# Mutating a minibinder against a Nocardia nuclear transport factor 2 family protein

The target is a nuclear transport factor 2 family protein from Nocardia.

Target sequence: MFDRTIATRALTVCALAALLTGTAACGGSDKESGGTPSSTRAPSVTEAVSSTYQRFFNGSTTADQKIALLENGQAFAATIKAQAGSAMAKSTTATVSNVASSGTDHADVTFTILFDGKPALAGQSGTAVRTDGAWKVTAATFCALLTLEGNPPPVCATPAPTPTS

Starting binder: QSFIDLFFEFLDRFRRLMRRNEGRSPEELFEELRREMRQYFGEGDISFFRLVMRANYLLYRRRRRRRAHQ

Structure prediction before any mutation:
Amino acid sequence: MFDRTIATRALTVCALAALLTGTAACGGSDKESGGTPSSTRAPSVTEAVSSTYQRFFNGSTTADQKIALLENGQAFAATIKAQAGSAMAKSTTATVSNVASSGTDHADVTFTILFDGKPALAGQSGTAVRTDGAWKVTAATFCALLTLEGNPPPVCATPAPTPTS
Amino acid sequence: QSFIDLFFEFLDRFRRLMRRNEGRSPEELFEELRREMRQYFGEGDISFFRLVMRANYLLYRRRRRRRAHQ
């Protein structure tokens, strides 16, 4: 039930990874299955999304790297930088226990946050979106966590437009 | 003990309070712990505890609703 609210806000983004249209498709050399294994295999959606979550929620990841891993990450730059100083943030890691595609460029994620290797937030629901050729943590996921913390930045409180004013 | 172990001690206390006080909001339970936590933690770590606490509360409430539905 509460997961539907997050997914609703993420819906608008997934269709437009059209910037990827051309070019990542390298070569149809797939016919060489008998000869030399030709392969640098692209990571699966599960591998790519898990890596993104693990890196974003890792205390050793720099603020600039986290900004790049987050949908609309520049809008969160001040928040990400402010979090970098806490001892708990520095001890943070994450594991991912499930990734389920929910569209070409959208995935549902189940993840656990750990401090010093000990689980603190088990079984959390999040989403990922693919933009600009890369999988990212959704803004909705990070906003939900920041709202729980009690100090969401203004980008998390963007209201729907009201035409009567 | 370690700083991290102390953080988990407070989290376990929150989980026990949550189970024993189902009519109280997570904010009331958090404020009960926060005064004591200030003796050991800076405000950034306490803010992070609030995130963790509320996430645990929402998961607990979801599990409770499923059991009550049966």
């Amino acid at each position: 039930m509460f997961d539907r609210t997050i997914a609703t806000r993420a819906l608008t983004v997934c269709a437009l990874a059209a910037l990827l249209t051309g070019t990542a498709a390298c070569g149809g050399s797939d016919k060489e299955s008998g000869g030399t294994p030709s392969s640098t295999r692209a990571p699966s959606v599960t591998e790519a999304v898990s890596s993104t979550y693990q890196r974003f929620f890792n205390g050793s990841t720099t603020a600039d790297q986290k900004i790049a891993l987050l949908e609309n990450g520049q809008a969160f730059a001040a928040t990400i930088k402010a979090q970098a100083g806490s001892a708990m943030a520095k001890s943070t890691t994450a594991t991912v226990s499930n990734v389920a595609s929910s569209g070409t460029d959208h995935a549902d994620v189940t993840f656990t946050i750990l401090f010093d290797g000990k689980p603190a937030l088990a079984g959390q629901s999040g989403t990922a979106v693919r933009t600009d050729g890369a999988w990212k943590v959704t803004a909705a996921t990070f906003c939900a966590l920041l709202t729980l913390e009690g100090n969401p930045p203004p980008v998390c409180a963007t209201p729907a437009p009201t035409p009567t004013s | 003990q370690s700083f991290i172990d102390l953080f988990f001690e407070f989290l376990d206390r929150f989980r026990r309070l949550m189970r024993r006080n189902e009519g109280r909001s997570p904010e009331e339970l958090f404020e009960e712990l926060r005064r004591e936590m200030r003796q050991y933690f800076g405000e950034g770590d306490i803010s992070f505890f609030r995130l963790v606490m509320r996430a645990n509360y929402l998961l607990y409430r979801r599990r409770r609703r499923r059991r009550a539905h049966q």

Every structure and outcome here comes from comparing computed predictions, not from measurement.

## Step 1: p.Leu59Gln

Binder Leu59, in helix 3, has no stable contact with the target. The p.Leu59Gln variant shows a predicted affinity gain and becomes the incumbent, the design to beat. Gln59 hydrogen-bonds to the backbone of target Ala122, probably putting an idle position to work.

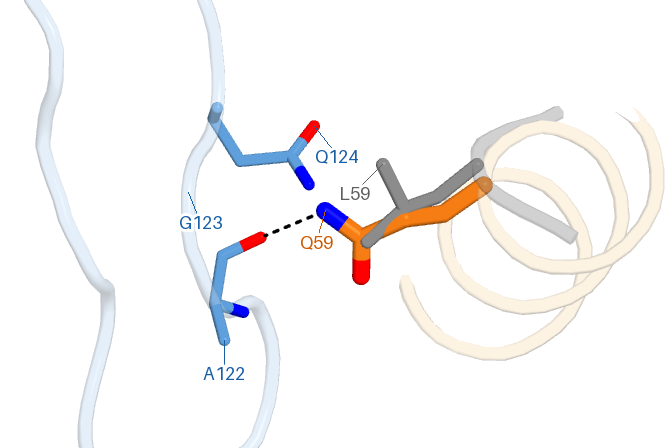
Binder p.Leu59Gln, old side chain gray and new orange, with target Ala122, Gly123 and Gln124 in blue. Only one of the repeated predictions is pictured each time, with dashes for its possible hydrogen bonds; a bond that most other predictions lack is treated as absent in the text.

## Step 2: p.Ile4Ala

In helix 1, binder Ile4 rests against target Met88, Ser91, Phe115 and Asp116. The p.Ile4Ala variant roughly keeps its predicted affinity, and the incumbent stands. Alanine reaches only target Phe115 and Asp116, which apparently suffices in this background.

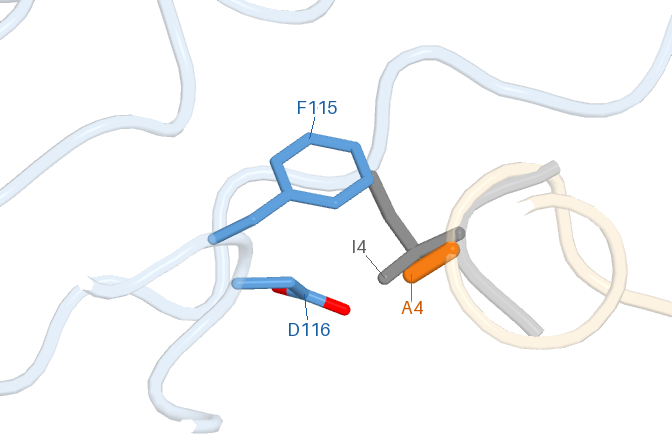
Binder p.Ile4Ala beside target Phe115 and Asp116, with the old binder overlaid on the new pose.

## Step 3: p.Phe8Tyr

Binder Phe8, in helix 1, lies against target Phe115, Lys118, Pro119 and Ala120. When p.Phe8Tyr is introduced, the modelled complex is weaker. Tyrosine hydrogen-bonds to the target backbone at Phe115 and Lys118 but leaves Pro119. The new bonds may not repay the cost of stripping water from the hydroxyl.

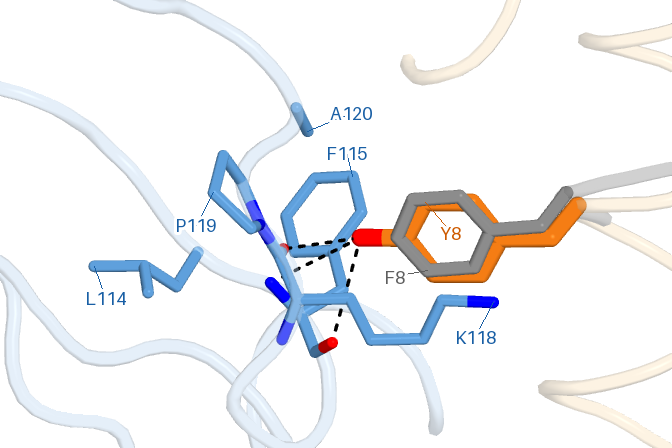
Binder p.Phe8Tyr with target Phe115, Lys118, Pro119 and Ala120.

## Step 4: p.Leu11Tyr, p.Arg15Leu, p.Asp45Tyr, p.Ala55Glu

Binder Leu11 and Arg15, in helix 1, graze the target around Ala120. In helix 3, Asp45 hydrogen-bonds to target Ser86 and the Met88 backbone, while Ala55 touches target Leu121. Engineered into the incumbent, these mutations greatly loosen predicted binding. No reliable pose emerges, and no single mutation can be blamed.

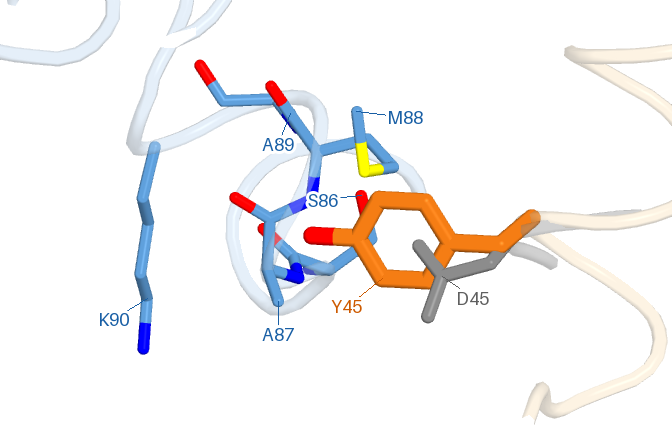
Binder p.Asp45Tyr overlaid on the earlier pose, near target Ser86, Ala87 and Met88.

## Step 5: p.Leu51Phe

Binder Leu51, in helix 3, nestles among target Leu121, Leu145, Leu148 and Glu149. Incorporating p.Leu51Phe is expected to reduce affinity sharply. The binder cannot be placed with confidence; perhaps a rigid ring does not fit among these leucines.

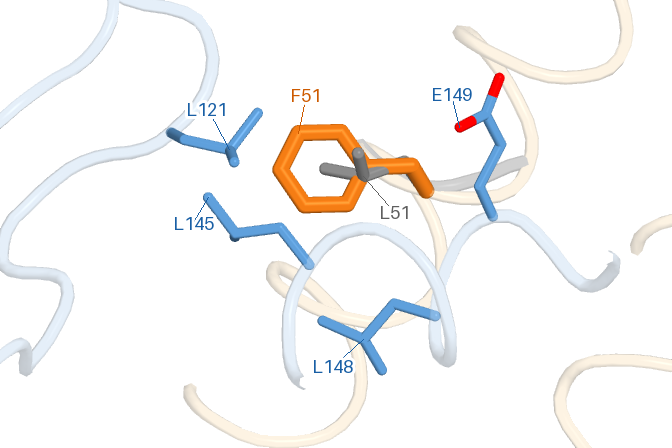
Binder p.Leu51Phe overlaid on the earlier pose, among target Leu121, Leu145, Leu148 and Glu149.

## Step 6: p.Phe8Ile

Binder Phe8 spans target Phe115 and Lys118 through Ala120. The p.Phe8Ile variant gives a large predicted affinity loss. Isoleucine retains only target Lys118, and new contacts from binder Leu11 and Arg15 to target Ala120 do not compensate. A shorter, branched side chain probably cannot cover this patch.

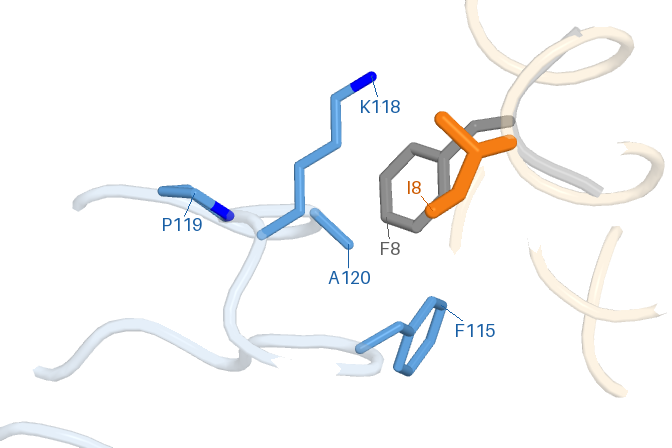
Binder p.Phe8Ile with target Phe115, Lys118, Pro119 and Ala120.

## Step 7: p.Ala55Gly

The methyl group of binder Ala55 meets target Leu121. The p.Ala55Gly variant gains predicted affinity and becomes the incumbent. Glycine only brushes target Leu121 and Leu148, and binder Val52 loses target Leu121. These contacts do not explain the gain, especially as glycine usually destabilizes helices.

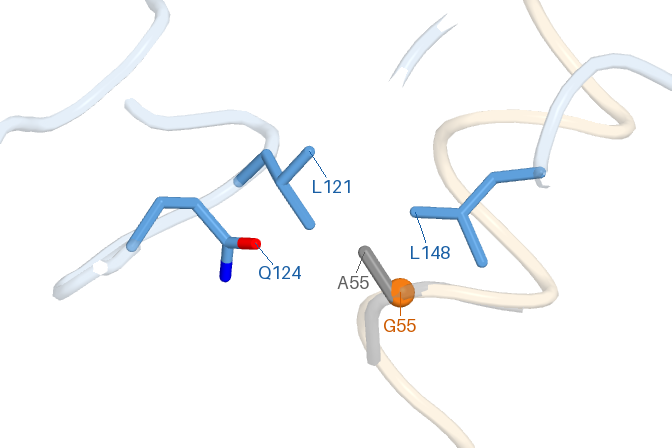
Binder p.Ala55Gly with target Leu121, Gln124 and Leu148.

## Step 8: p.Val52Phe

Binder Val52, in helix 3, touches target Phe115 and Ala120. With p.Val52Phe, the predicted complex is weaker. The ring meets target Ile113, Ala120 and Leu121, but binder Ile4, Asp5 and Phe8 all shed contacts. Its bulk may push helix 1 away.

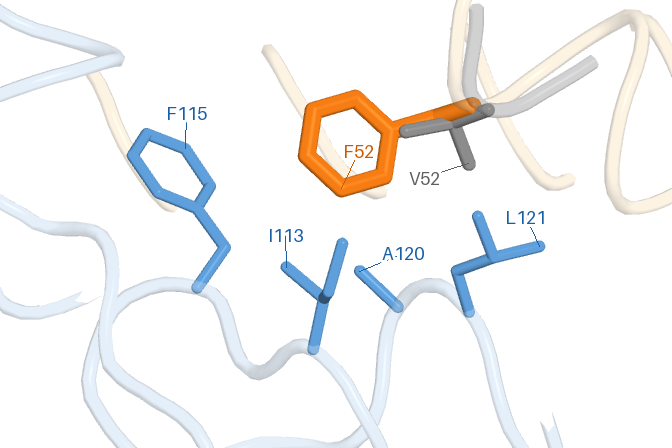
Binder p.Val52Phe with target Ile113, Phe115, Ala120 and Leu121.

## Step 9: p.Gly44Leu

Binder Gly44, in helix 3, makes no lasting target contact. Built into the incumbent, p.Gly44Leu roughly preserves predicted binding and is not kept. Leucine reaches target Gly85 and Ser86, which probably offer little hydrophobic surface.

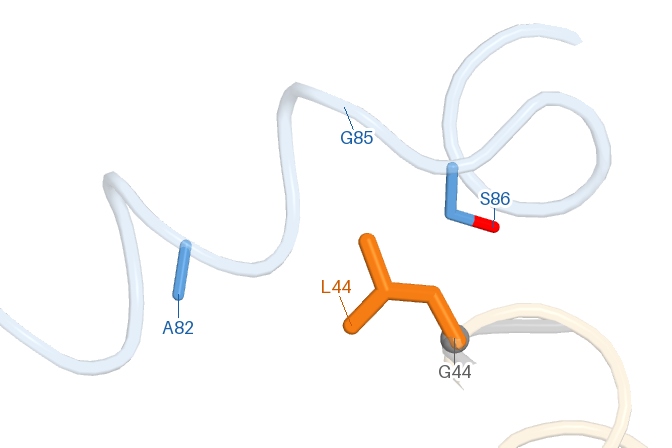
Binder p.Gly44Leu near target Gly85 and Ser86, with the old binder overlaid on the new pose.

## Step 10: p.Phe7Ile

Binder Phe7, in helix 1, contacts target Met88 and Phe115. Incorporating p.Phe7Ile is not expected to alter affinity appreciably, so Phe7 stays. Isoleucine keeps both partners, suggesting that nonpolar bulk serves here without a ring.

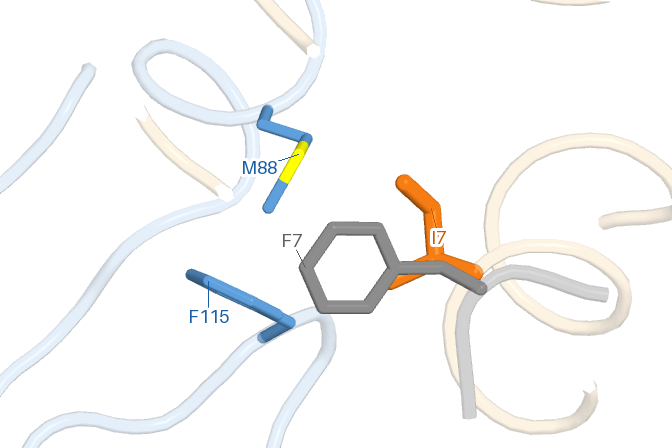
Binder p.Phe7Ile with target Met88 and Phe115.

## Step 11: p.Leu51His

Binder Leu51 now sits against target Leu145, Leu148 and Glu149. The p.Leu51His variant shows a large predicted affinity loss. As with phenylalanine, no dependable pose results. Ring shape may be the shared problem, compounded by histidine's polarity.

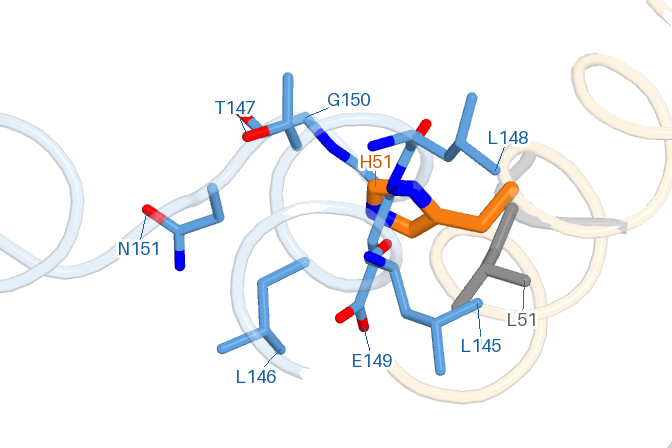
Binder p.Leu51His overlaid on the earlier pose, near target Leu145, Leu148 and Glu149.

## Step 12: p.Ser47Phe, p.Leu51Met, p.Val52Ile, p.Arg61Lys

Along binder helix 3, Ser47 touches target Glu149; Leu51 meets target Leu145, Leu148 and Glu149; Val52 meets target Phe115 and Ala120; and Arg61 has no steady partner. The combined variant gains predicted affinity and becomes the incumbent.

Phe47 covers target Gln83, Leu146 and Glu149. Met51 gives up target Leu148, Ile52 adds target Leu121, and Lys61 stays unengaged. Binder Arg50 gains a salt bridge to target Glu149. Broader hydrophobic packing plausibly helps, but the credit belongs to the set.

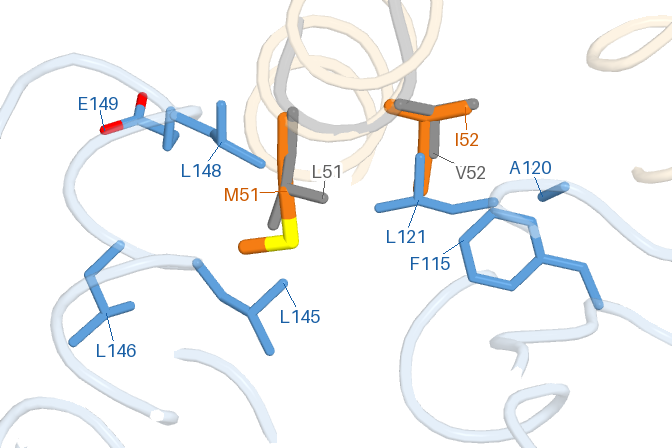
Binder p.Leu51Met and p.Val52Ile with target Phe115, Ala120, Leu121, Leu145 and Glu149.

## Step 13: p.Gly44Leu

Binder Gly44 now grazes target Gln83 and Ser86. When p.Gly44Leu is introduced here, the modelled complex is far weaker. Leucine touches target Ser86, while binder Arg50 loses its packing against target Glu149. This previously neutral mutation may now crowd binder Phe47, a helical turn away.

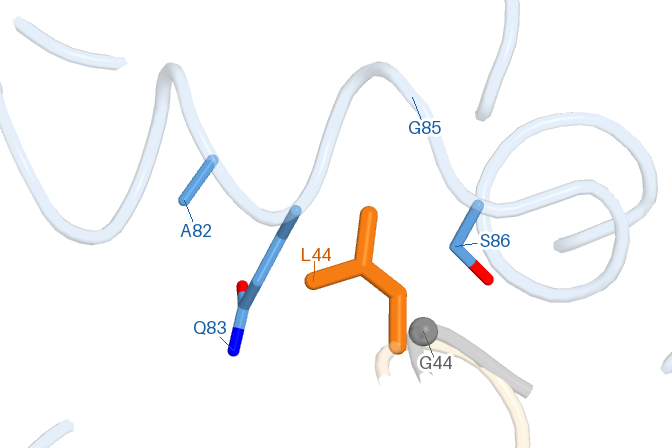
Binder p.Gly44Leu with target Ala82, Gln83, Gly85 and Ser86.

## Step 14: p.Arg54Lys

Binder Arg54, in helix 3, leans on target Leu148 and hydrogen-bonds to the target backbone at Leu148 and Glu149. Engineered into the incumbent, p.Arg54Lys approximately preserves predicted binding, and Arg54 stays. Lysine keeps only the packing, so those hydrogen bonds seem dispensable.

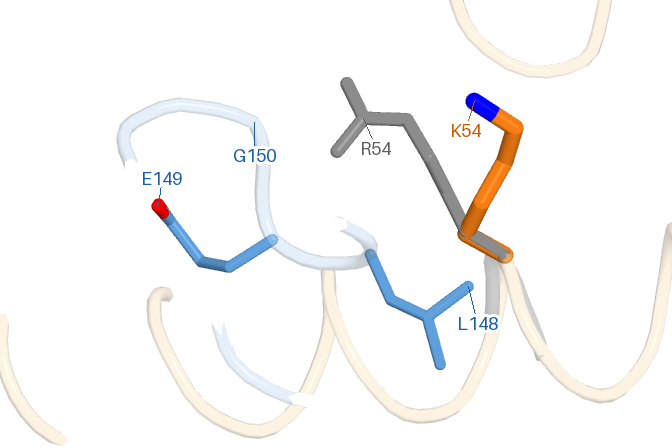
Binder p.Arg54Lys with target Leu148, Glu149 and Gly150.

## Step 15: p.Asp5Glu, p.Gly44Pro, p.Phe48Leu, p.Gly55Gln

Binder Asp5 forms a salt bridge with target Lys118. In helix 3, Phe48 contacts target Met88, Ala89 and Phe115, while Gly44 and Gly55 skim the surface. Incorporating these mutations is expected to reduce affinity greatly.

Glu5 loses the bridge and Leu48 loses target Ala89, although Pro44 reaches target Ser86 and Gln55 hydrogen-bonds to target Gln124. Filling both glycine sites might unseat the helix, but no mutation is isolated.

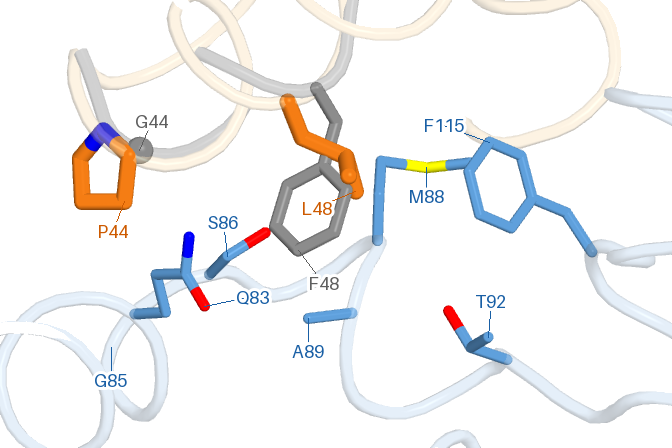
Binder p.Phe48Leu and p.Gly44Pro with target Ser86, Met88, Ala89 and Phe115.

## Step 16: p.Asp5Glu, p.Phe8Leu, p.Phe47Ile, p.Arg50Phe

Binder Asp5 and Phe8 engage the patch around target Lys118, and binder Phe47 and Arg50 the patch around target Glu149. This variant gives a large predicted affinity loss. Both salt bridges vanish, Leu8 keeps only target Lys118, and Ile47 and Phe50 touch only target Glu149. Lost charge pairing and lost packing could both contribute.

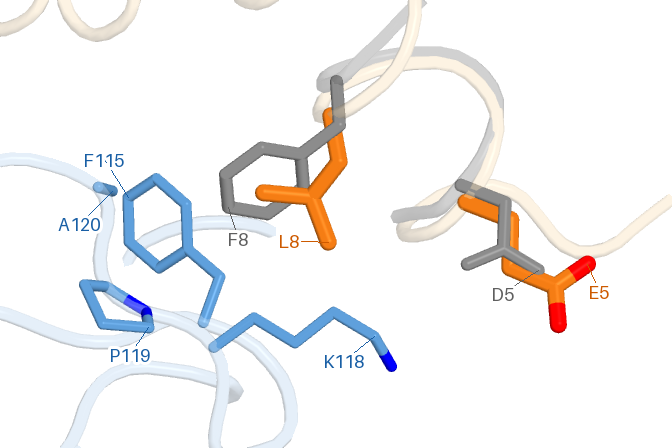
Binder p.Phe8Leu and p.Asp5Glu with target Phe115, Lys118, Pro119 and Ala120.

## Step 17: p.Phe47Asn

Binder Phe47 lies across target Gln83, Leu146 and Glu149. The p.Phe47Asn variant loses predicted affinity. Asparagine reaches only target Glu149, whose salt bridge with binder Arg50 disappears. This lone change suggests that a large nonpolar side chain suits the site.

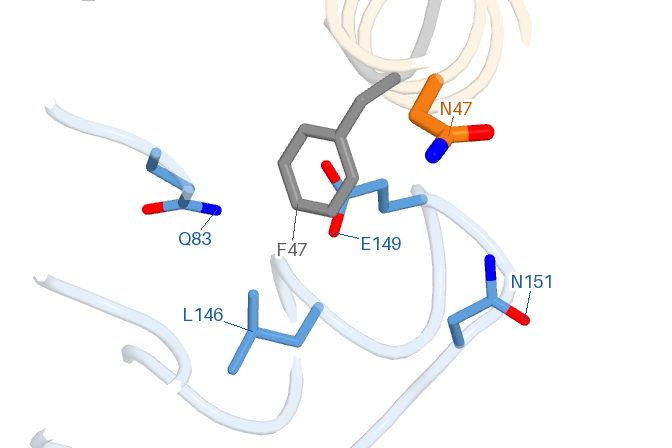
Binder p.Phe47Asn with target Gln83, Leu146 and Glu149.

## Step 18: p.Phe8Tyr, p.Arg20Glu, p.Phe47Asn, p.Arg54Lys

Binder Phe8 covers the target's Lys118 patch, binder Phe47 and Arg54 engage the target helix bearing Glu149, and Arg20, in binder helix 1, has no regular partner. With these mutations, the predicted complex is far weaker.

Tyr8 again bonds to the target backbone but loses target Pro119 and Ala120. Asn47 keeps only target Glu149, Lys54 only target Leu148, and Glu20 remains unengaged. The penalties seen separately for Tyr8 and Asn47 probably accumulate.

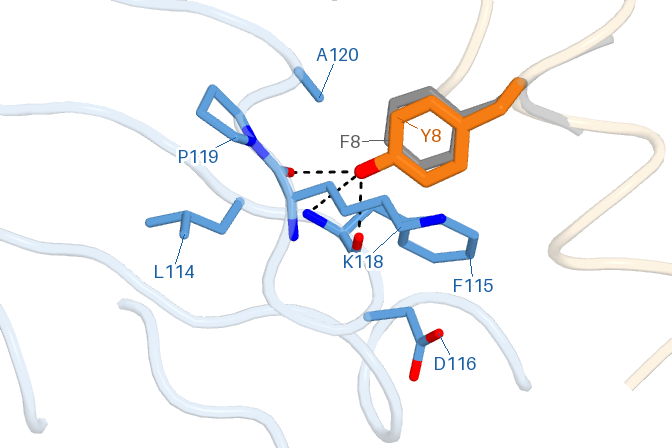
Binder p.Phe8Tyr with target Phe115, Lys118, Pro119 and Ala120.

## Step 19: p.Ile4Ala

Binder Ile4 contacts target Met88, Ser91, Phe115 and Asp116. Engineered into this incumbent, p.Ile4Ala greatly loosens predicted binding. Alanine loses target Met88 and Ser91, as in step 2. Now, however, binder Phe48 also leaves target Ala89 and Phe115, and binder Arg50 loses its salt bridge. In this background, Ile4 may help seat both helices.

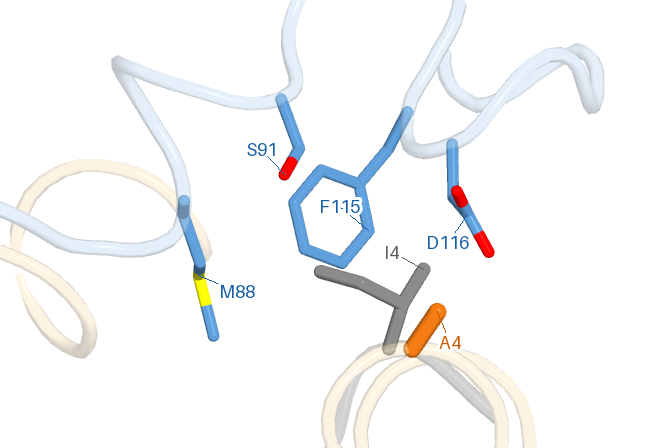
Binder p.Ile4Ala with target Met88, Ser91, Phe115 and Asp116.

## The final design

The best design is the incumbent from step 12, carrying p.Ser47Phe, p.Leu51Met, p.Val52Ile, p.Ala55Gly, p.Leu59Gln and p.Arg61Lys. It is predicted to bind far better than the starting binder, through a confidently modelled interface.

Final sequence: QSFIDLFFEFLDRFRRLMRRNEGRSPEELFEELRREMRQYFGEGDIFFFRMIMRGNYLQYKRRRRRRAHQ

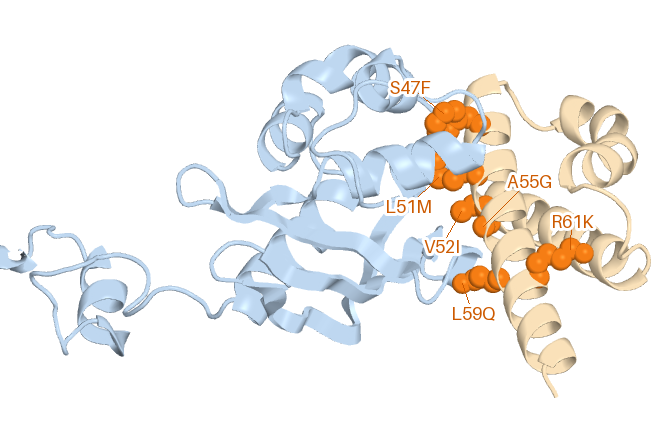
The final complex, target pale blue and binder pale orange, with side chains changed from the start as orange spheres.

## What this target wants from a binder

The predictions favor a hydrophobic face built from binder helices 1 and 3. Binder Phe3, Ile4, Phe7 and Phe48 gather around target Met88, with isoleucine also tolerated at position 7. Position 8 prefers phenylalanine over tyrosine or isoleucine for covering target Phe115 and Lys118 through Ala120. Helix 3 does best with phenylalanine at 47, flexible methionine or leucine at 51, isoleucine or valine at 52, and glycine at 55.

Around this core, the favored design pairs binder Asp5 with target Lys118 and binder Arg50 with target Glu149. Binder Asp45, Arg54, Asn56 and Gln59 hydrogen-bond to the target backbone, though only Gln59 shows a benefit in isolation.

The predictions argue against rings at binder positions 51 and 52, and against shrinking Phe8 or Phe47. In the final background they also disfavor alanine at 4 and leucine at 44. Both are neutral earlier, so a tolerated mutation needs checking again whenever the interface changes.